Student: The target is bacterial ribonuclease 3.

Target sequence: MPGKNRALLHMLSQLRIKMGDIEHISIALTHPSYYVDDRVKARLNQRLEFLGDAVIDLTISEYLFRHYPEADEGTLTILKSNIVSKTKLARCGRKIGLEGTIRVGKSVRSKGGINDRIIAQIFESLTGAIFLSYGLGKASDYVLYSLKDEIAQVRNKCLAELEPRGTLQMLVERKYGEKPKYITVKTDDNMFISEVFVADRCMGKARGNSKKEAEKLAAKGALTKLSYEGL

Starting nanobody, numbered sequentially: ELQLVESGGGLVQAGGSLTVSCAASGFTNLPFAIGWSRQAPGKERELVAAIIIHVIILYADTVKGRFTISRDNAKNTLYLQMNSLKPEDTAMYYCAKIDLAKGILFDYWGQGTQVTVSG

Predicted structure:
């Protein structure tokens, strides 16, 4: 196979784009399935993903540390989980047009094409490539640009609305030195009823379509009660 | 049908300013990597400026400090603000989609808009 396009190399030099920068970005945008006979490049894509995951985590952690100075570590962890997740990275990747730039192998194309898992993986590998080629500042800019809506959602919403179970746990542990206790049962109509107890008091009770939903809504009710009690 | 349509070219005196624009149609959003190239009479096409990966802005040395590339995703439009224009900037200016996965290969470009710098 031809290794390089001479006309392309000439145009890249006019923009001061180093060949190594281009290669890292190209490899990051190419799913390992594409490299049937090139294990080195497939492995590098995965290693860039590993590096990119750390850069994303650092960027969002630093952002949250600086913007939420009154939040404890548990709260920061909850906020971070509402900004970065594989599902959220995939959604953001689609929004910024990443899906249309990804190369995949025949096996992926025959199985219905690019899915959320691949988009999230490539978002991470691209972040790693940007870090190596342009440094932490540029990689952080890319992460914050890409996740700006998720960040705004956290800033615009009460933590209690986003993660009521985790929020309740932090408040109860801080005040009472114990965790809230959930008792959740499935009803005959395929619904769930959950009660949450704080210091042996039932502080919330709710019904939901799943165990997780019922517990979330019960925790939300408990937070409301604790708010009225001055917590 | 995918199209990139340049506009805003014209005649301007040396030292002057001009903004060219590129409207993208048939695209849901502006391409992930997009830029401006130019071709002067008798010369090869050269890449002048690019926005890649939304946050990385690159300029050729010959235009750095004088030209500013920007994009408006809501209008699906790419801009090139050209200041301190020189006769050497006279060229047909093209908007171009860049395929980063293939090693920064032009996938597609428009018909161009002429910029002529006199004097």
């Amino acid at each position: 196979m031809p290794g390089k396009n001479r006309a392309l190399l000439h145009m890249l030099s006019q923009l001061r784009i180093k060949m190594g920068d281009i290669e890292h970005i190209s490899i990051a945008l190419t799913h390992p399935s594409y490299y049937v006979d090139d294990r080195v490049k497939a492995r590098l894509n995965q290693r860039l993903e590993f590096l990119g995951d750390a850069v994303i985590d650092l960027t969002i952690s630093e952002y949250l540390f600086r913007h939420y100075p009154e939040a404890d570590e548990g709260t920061l962890t909850i906020l971070k989980s509402n900004i970065v997740s594989k599902t959220k990275l995939a959604r953001c990747g689609r929004k910024i047009g990443l899906e249309g730039t990804i190369r995949v192998g025949k096996s992926v194309r025959s199985k219905g094409g690019i899915n959320d898992r691949i988009i999230a993986q490539i978002f991470e590998s691209l972040t790693g490539a940007i870090f190596l080629s342009y440094g932490l500042g540029k990689a952080s800019d890319y992460v914050l640009y890409s996740l700006k809506d998720e960040i705004a959602q956290v800033r615009n919403k009460c933590l209690a609305e986003l993660e009521p179970r985790g929020t309740l746990q932090m408040l109860v542990e801080r005040k009472y030195g114990e965790k809230p206790k959930y008792i959740t049962v499935k009803t005959d109509d395929n619904m769930f009823i959950s009660e949450v107890f704080v210091a042996d008091r039932c502080m919330g009770k709710a019904r939901g379509n799943s165990k997780k939903e019922a517990e979330k809504l019960a925790a939300k009710g408990a937070l409301t009660k604790l708010s009225y009690e001055g917590l | 049908e995918l199209q990139l349509v340049e506009s805003g070219g014209g005649l301007v005196q040396a030292g002057g300013s001009l903004t060219v624009s590129c409207a993208a149609s048939g695209f849901t959003n502006l391409p992930f990597a997009i830029g401006w190239s130019r071709q002067a009479p008798g010369k090869e096409r050269e890449l002048v400026a690019a926005i890649i990966i939304h946050v990385i802005i690159l300029y050729a040395d010959t235009v750095k400090g004088r030209f500013t590339i920007s994009r408006d995703n809501a209008k699906n439009t790419l801009y090139l603000q050209m200041n301190s224009l020189k006769p050497e900037d006279t060229a047909m200016y093209y908007c171009a989609k860049i395929d980063l996965a293939k090693g920064i290969l032009f996938d597609y470009w428009g018909q161009g808009t002429q910029v002529t710098v006199s004097g």

Tutor: All structures and binding effects here are computed estimates, and none has been tested by experiment.

Student: What does H54N/A101P do?

Tutor: The mutant ranks lower than the start, which remains the parent. In CDR2, His54 packs against and hydrogen-bonds to target Ile96 and Tyr145, whereas Asn54 keeps only the Tyr145 packing. In CDR3, Pro101 retains the backbone bond to target Arg103 but loses the one to Ser26, plausibly because proline has no amide hydrogen. Either substitution could be responsible.

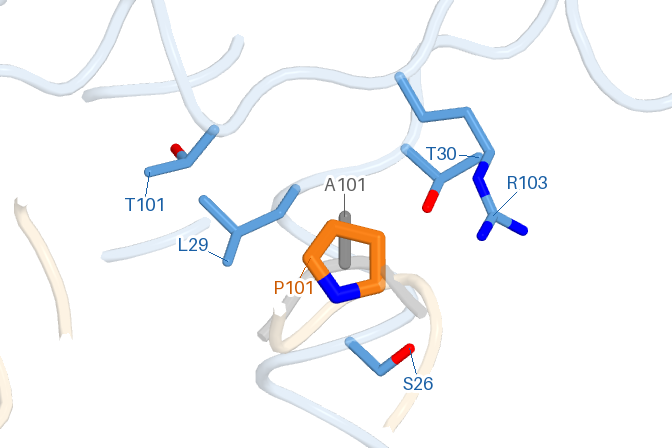
A101P near target Ser26 and Arg103, with the old side chain gray, the new one orange and target residues blue. In every panel, a dashed line is a polar contact in that particular model; a bond that most other predictions lack is treated as absent in the text.

Student: And N29L/G103I?

Tutor: Predicted affinity is higher, and this becomes the parent. Binder Gly103 only grazes target Leu8, while Ile103 rests against Ile22 and Ser26 on a target helix. Binder position 29 merely loses a faint contact with target Lys95. The added packing is the likelier cause, though neither substitution is tried alone.

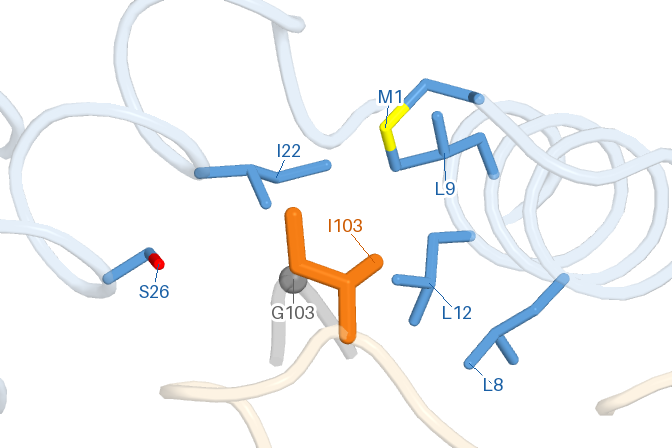
G103I with target Leu8, Ile22 and Ser26.

Student: How does F32L fare?

Tutor: The modelled interface improves, so Leu32 is carried forward. This CDR1 residue still meets target Leu98 and Thr101, but exchanges Ile96 and Gly97 for the target's Leu29. A smaller aliphatic side chain may fit this largely nonpolar patch more comfortably than a ring.

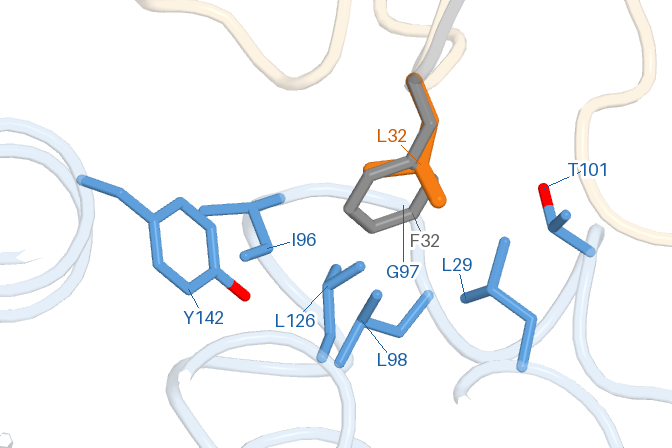
F32L among target Leu29, Ile96, Leu98 and Thr101.

Student: What about I104F?

Tutor: It is predicted to bind far worse, and the parent stays. Binder Ile104 just brushes target Leu8; Phe104 reaches target Leu12 and Ile22, and binder Phe106 picks up target Met11. These added contacts do not explain the drop, though the ring's bulk might strain CDR3.

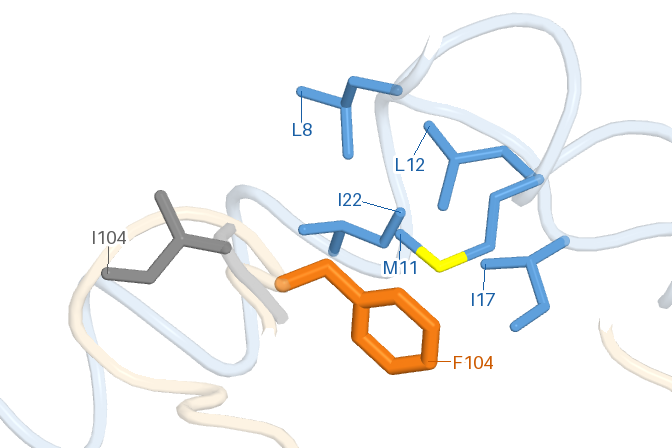
I104F near target Leu8, Leu12 and Ile22, with the old binder laid onto the new pose.

Student: What happens with L32F/A101G?

Tutor: The calculation strongly disfavors it. Binder Gly101 keeps the backbone bonds to target Ser26 and Arg103, but loses alanine's packing against target Leu29, Thr101 and Arg103. Phe32 touches the same residues as Leu32, yet already ranks below it on its own. The steeper fall here suggests that alanine's methyl group matters too, by filling space or restraining the loop.

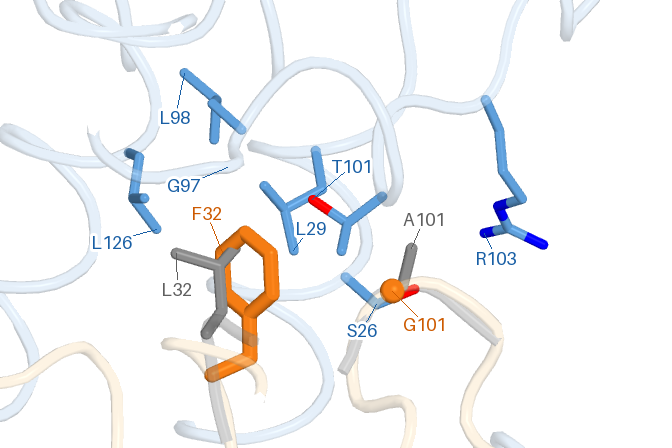
L32F/A101G with target Ser26, Leu29, Leu98, Thr101 and Arg103.

Student: And L32F/I56N?

Tutor: This ranks far lower, and the mutant cannot be placed reliably on the target. In the parent, Ile56 lies against target Tyr134. Polar asparagine would probably cover that ring poorly, compounding the cost of Phe32, but there are no trustworthy new contacts to check.

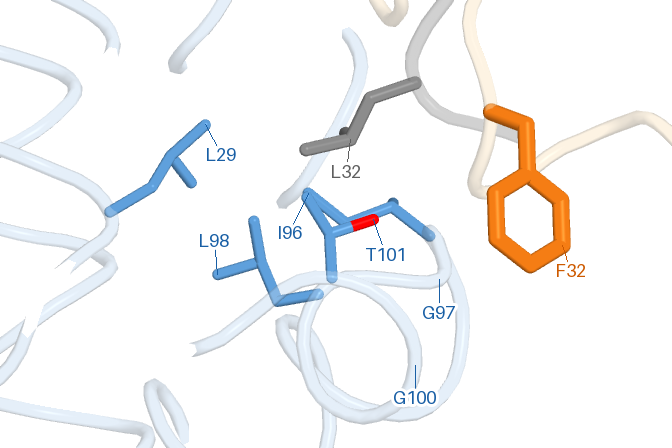
L32F near target Leu29, Leu98 and Thr101, with the mutant laid onto the parent's pose.

Student: Does I103L change anything?

Tutor: Predicted affinity is about the same, so the parent keeps Ile103. Leucine holds on to target Ile22 and lets go of Ser26, while the binder's Leu29 gains target Ile96. Either hydrophobic isomer seems acceptable here.

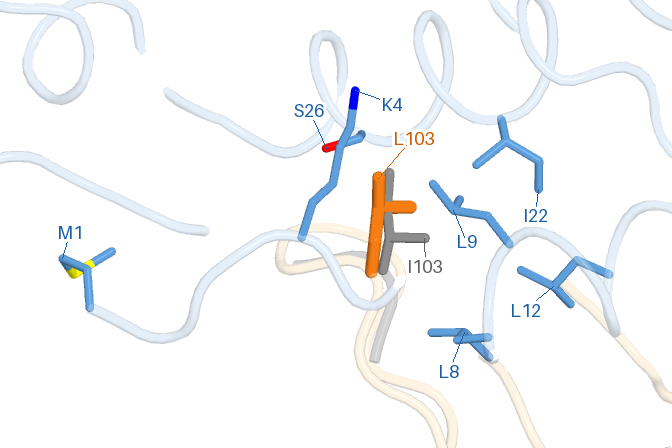
I103L beside target Ile22 and Ser26.

Student: What comes of D99L/L100I?

Tutor: The modelled interface deteriorates sharply, leaving no dependable binding pose. In the parent, Asp99 hardly reaches target Thr101, and Leu100 sits against target Ile25. Aspartate might support the shape of CDR3, or isoleucine's branch near the backbone might fit badly; this pair cannot separate those possibilities.

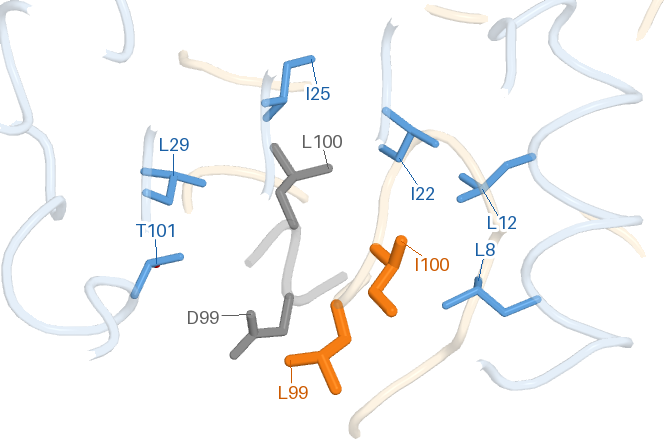
D99L/L100I near target Ile25, Leu29 and Thr101, with the mutant laid onto the parent's pose.

Student: How about H54R?

Tutor: Predicted affinity is much lower, and the mutant's placement is uncertain. The parent's His54 packs with target Ile96 and Tyr145 and hydrogen-bonds to the Ile96 backbone. Long, charged arginine presumably cannot reproduce what a compact polar ring does in that space.

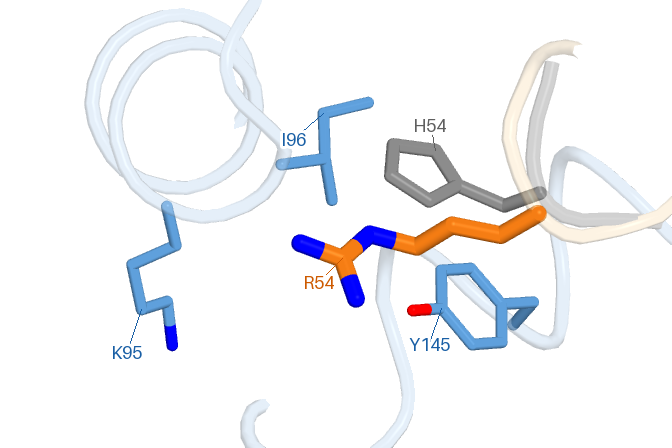
H54R with target Lys95, Ile96 and Tyr145, the mutant superimposed on the parent's pose.

Student: And L105K?

Tutor: It is predicted to bind worse and is set aside. Leu105 in CDR3 covers target Leu8 and Met11, while lysine makes no lasting contact. Its charged tip probably prefers water to this oily helix face.

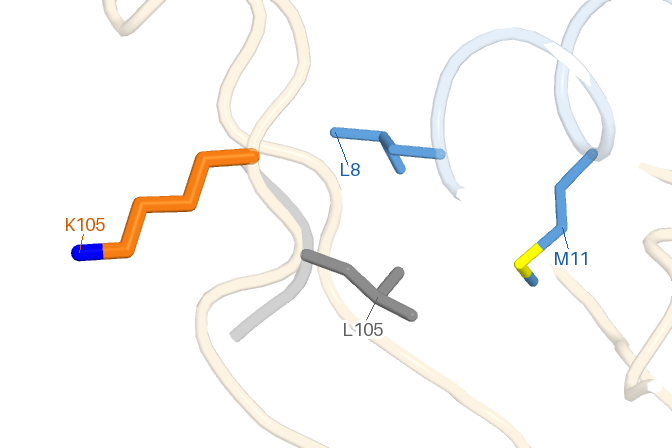
L105K beside target Leu8 and Met11.

Student: What does I98L give?

Tutor: It ranks far higher and becomes the parent. Binder Ile98 has no consistent target contact, and Leu98 only skims target Leu12 and Ile22. Elsewhere, binder Ile103 gains target Glu23 and binder Asp107 gains target Met11, while binder Leu32 and Leu58 lose target Leu29 and Leu15, respectively. The direct contacts hardly explain so large a gain; moving the side chain's branch outward may let CDR3 settle better.

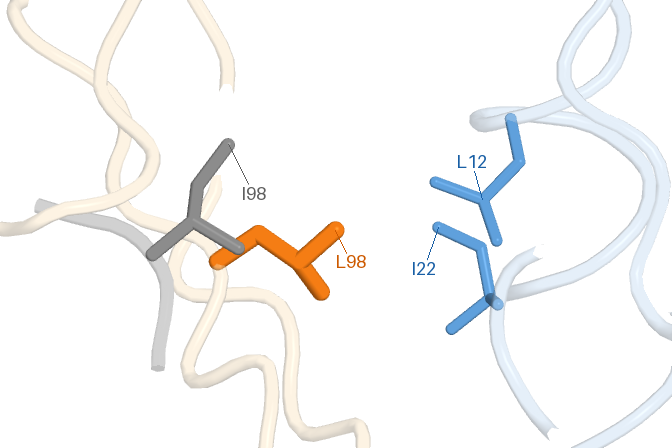
I98L with target Leu12 and Ile22.

Student: What about L58I?

Tutor: It is strongly disfavored by the calculation. Leu58 in CDR2 leans on target Ile17, whereas isoleucine meets Lys18 and Met19 instead. Other contacts shift too: binder Val55 trades packing on target Asp141 for Lys138, and binder Asp107 leaves target Met11. Losing Ile17 may unsettle this side of the interface.

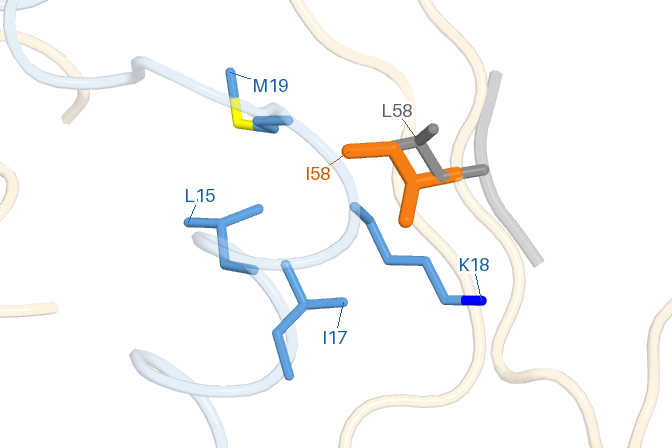
L58I near target Ile17, Lys18 and Met19.

Student: And I103T?

Tutor: The mutant is predicted to bind much worse. Threonine keeps target Ile22 but loses Glu23 and Ser26, and binder Asp107 again parts from target Met11. Leucine also gave up Ser26, in an earlier parent, without penalty, so threonine's smaller size and polar hydroxyl are the likelier problem.

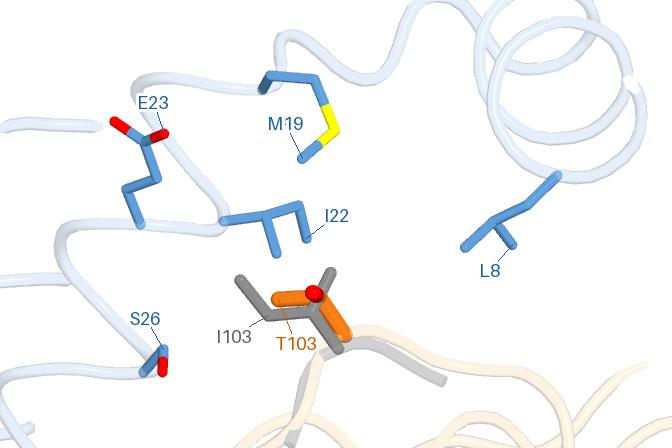
I103T with target Ile22, Glu23 and Ser26.

Student: How does H54L/V55Y do?

Tutor: The modelled interface deteriorates greatly. Binder Leu54 packs against target Tyr142 and Tyr145, but abandons Ile96 and has none of histidine's hydrogen bonds. Binder Tyr55 bonds to the backbone of target Lys138 and Tyr142, yet loses valine's contact with Tyr145. Every mutant replacing His54 so far ranks lower, which points toward that loss, although the bulky tyrosine may contribute.

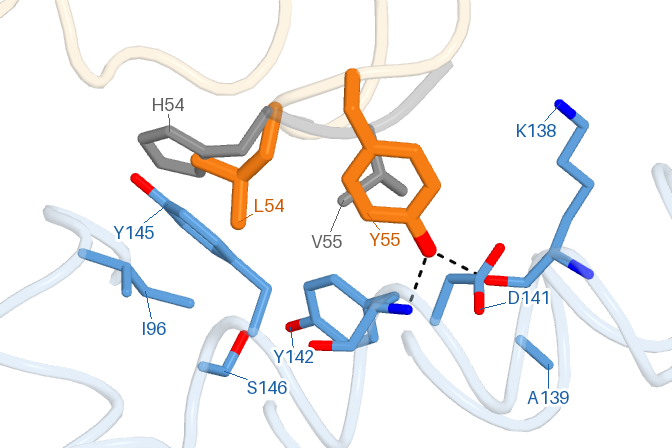
H54L/V55Y among target Ile96, Lys138, Tyr142 and Tyr145.

Student: What happens with L100T/L105I?

Tutor: Predicted affinity is far lower. The parent's Leu100 packs against target Ile25 and Leu29, which the shorter threonine scarcely reaches. Binder Ile105 loses leucine's hold on target Leu8 and Met11, suggesting that shape matters there as well as hydrophobicity. The backbone bond from binder Leu47 to target Gln14 also disappears. The cost cannot be assigned to one substitution.

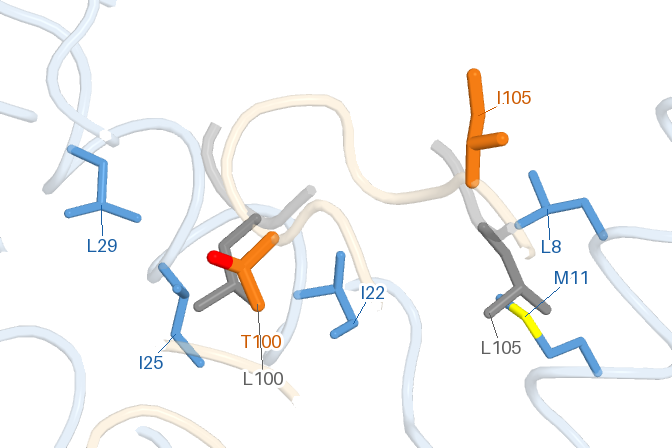
L100T/L105I with target Leu8, Met11, Ile25 and Leu29.

Student: And L58M?

Tutor: It ranks about level with the parent, which keeps Leu58. Methionine preserves the contact with target Ile17 and extends to Leu15 and Arg16, without evident benefit. Set beside L58I, this suggests that reaching Ile17 counts for more than touching additional residues.

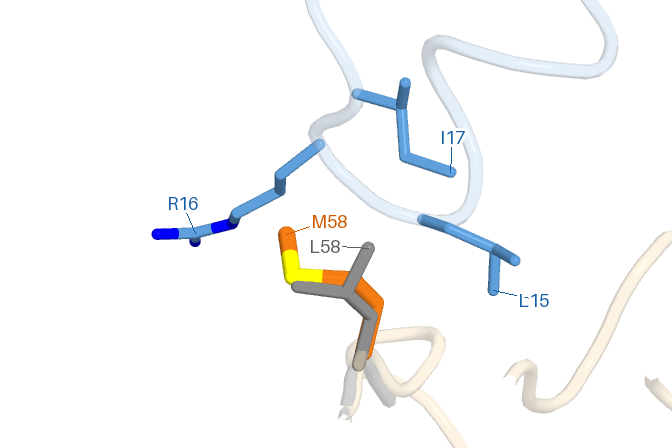
L58M beside target Leu15, Arg16 and Ile17.

Student: Which design ranks highest overall?

Tutor: The one carrying N29L/F32L/I98L/G103I, which has a confidently modelled interface and is predicted to bind far better than the start.

Its sequence: ELQLVESGGGLVQAGGSLTVSCAASGFTLLPLAIGWSRQAPGKERELVAAIIIHVIILYADTVKGRFTISRDNAKNTLYLQMNSLKPEDTAMYYCAKLDLAKIILFDYWGQGTQVTVSG

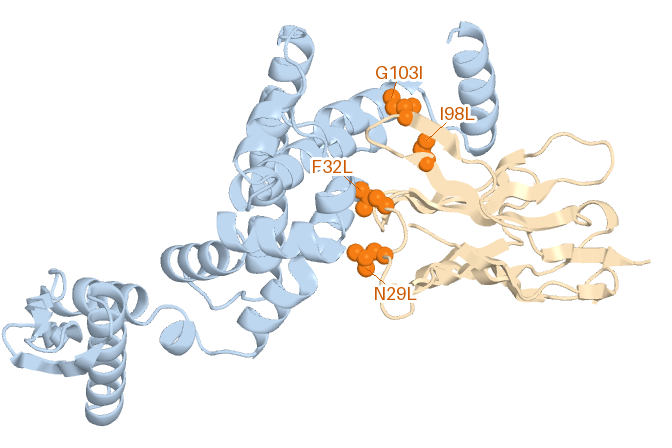
The whole final complex, with the target pale blue, the binder pale orange and side chains that differ from the start as orange spheres.

Student: So what does this target want from a binder?

Tutor: The predictions favor closely fitted aliphatic side chains over its helices. In CDR3, that means Leu100 on target Ile25 and Leu29, isoleucine or leucine at 103 on target Ile22, and Leu105 on target Leu8 and Met11. Leucine is preferred at 98 despite its light contact, and Ala101 combines packing with backbone bonds to target Ser26 and Arg103. In CDR1, Leu32 suits target Leu98 and Thr101.

In CDR2, they favor His54 hydrogen-bonding to target Ile96 and Tyr145, and leucine or methionine at 58 reaching target Ile17. Binder Ile53, Val55 and Ile56 cover a patch including target Tyr134 and Tyr142. The framework adds Leu47 on target Met11 and Leu15, and a salt bridge from Asp61 to target Arg16, though neither position is varied.

They disfavor phenylalanine at binder positions 32 and 104, threonine at 103, lysine at 105, isoleucine at 58, and the tried replacements of His54. Even leucine and isoleucine are often not interchangeable here, so the predictions favor matching the shape of each site over simply adding bulk or contacts.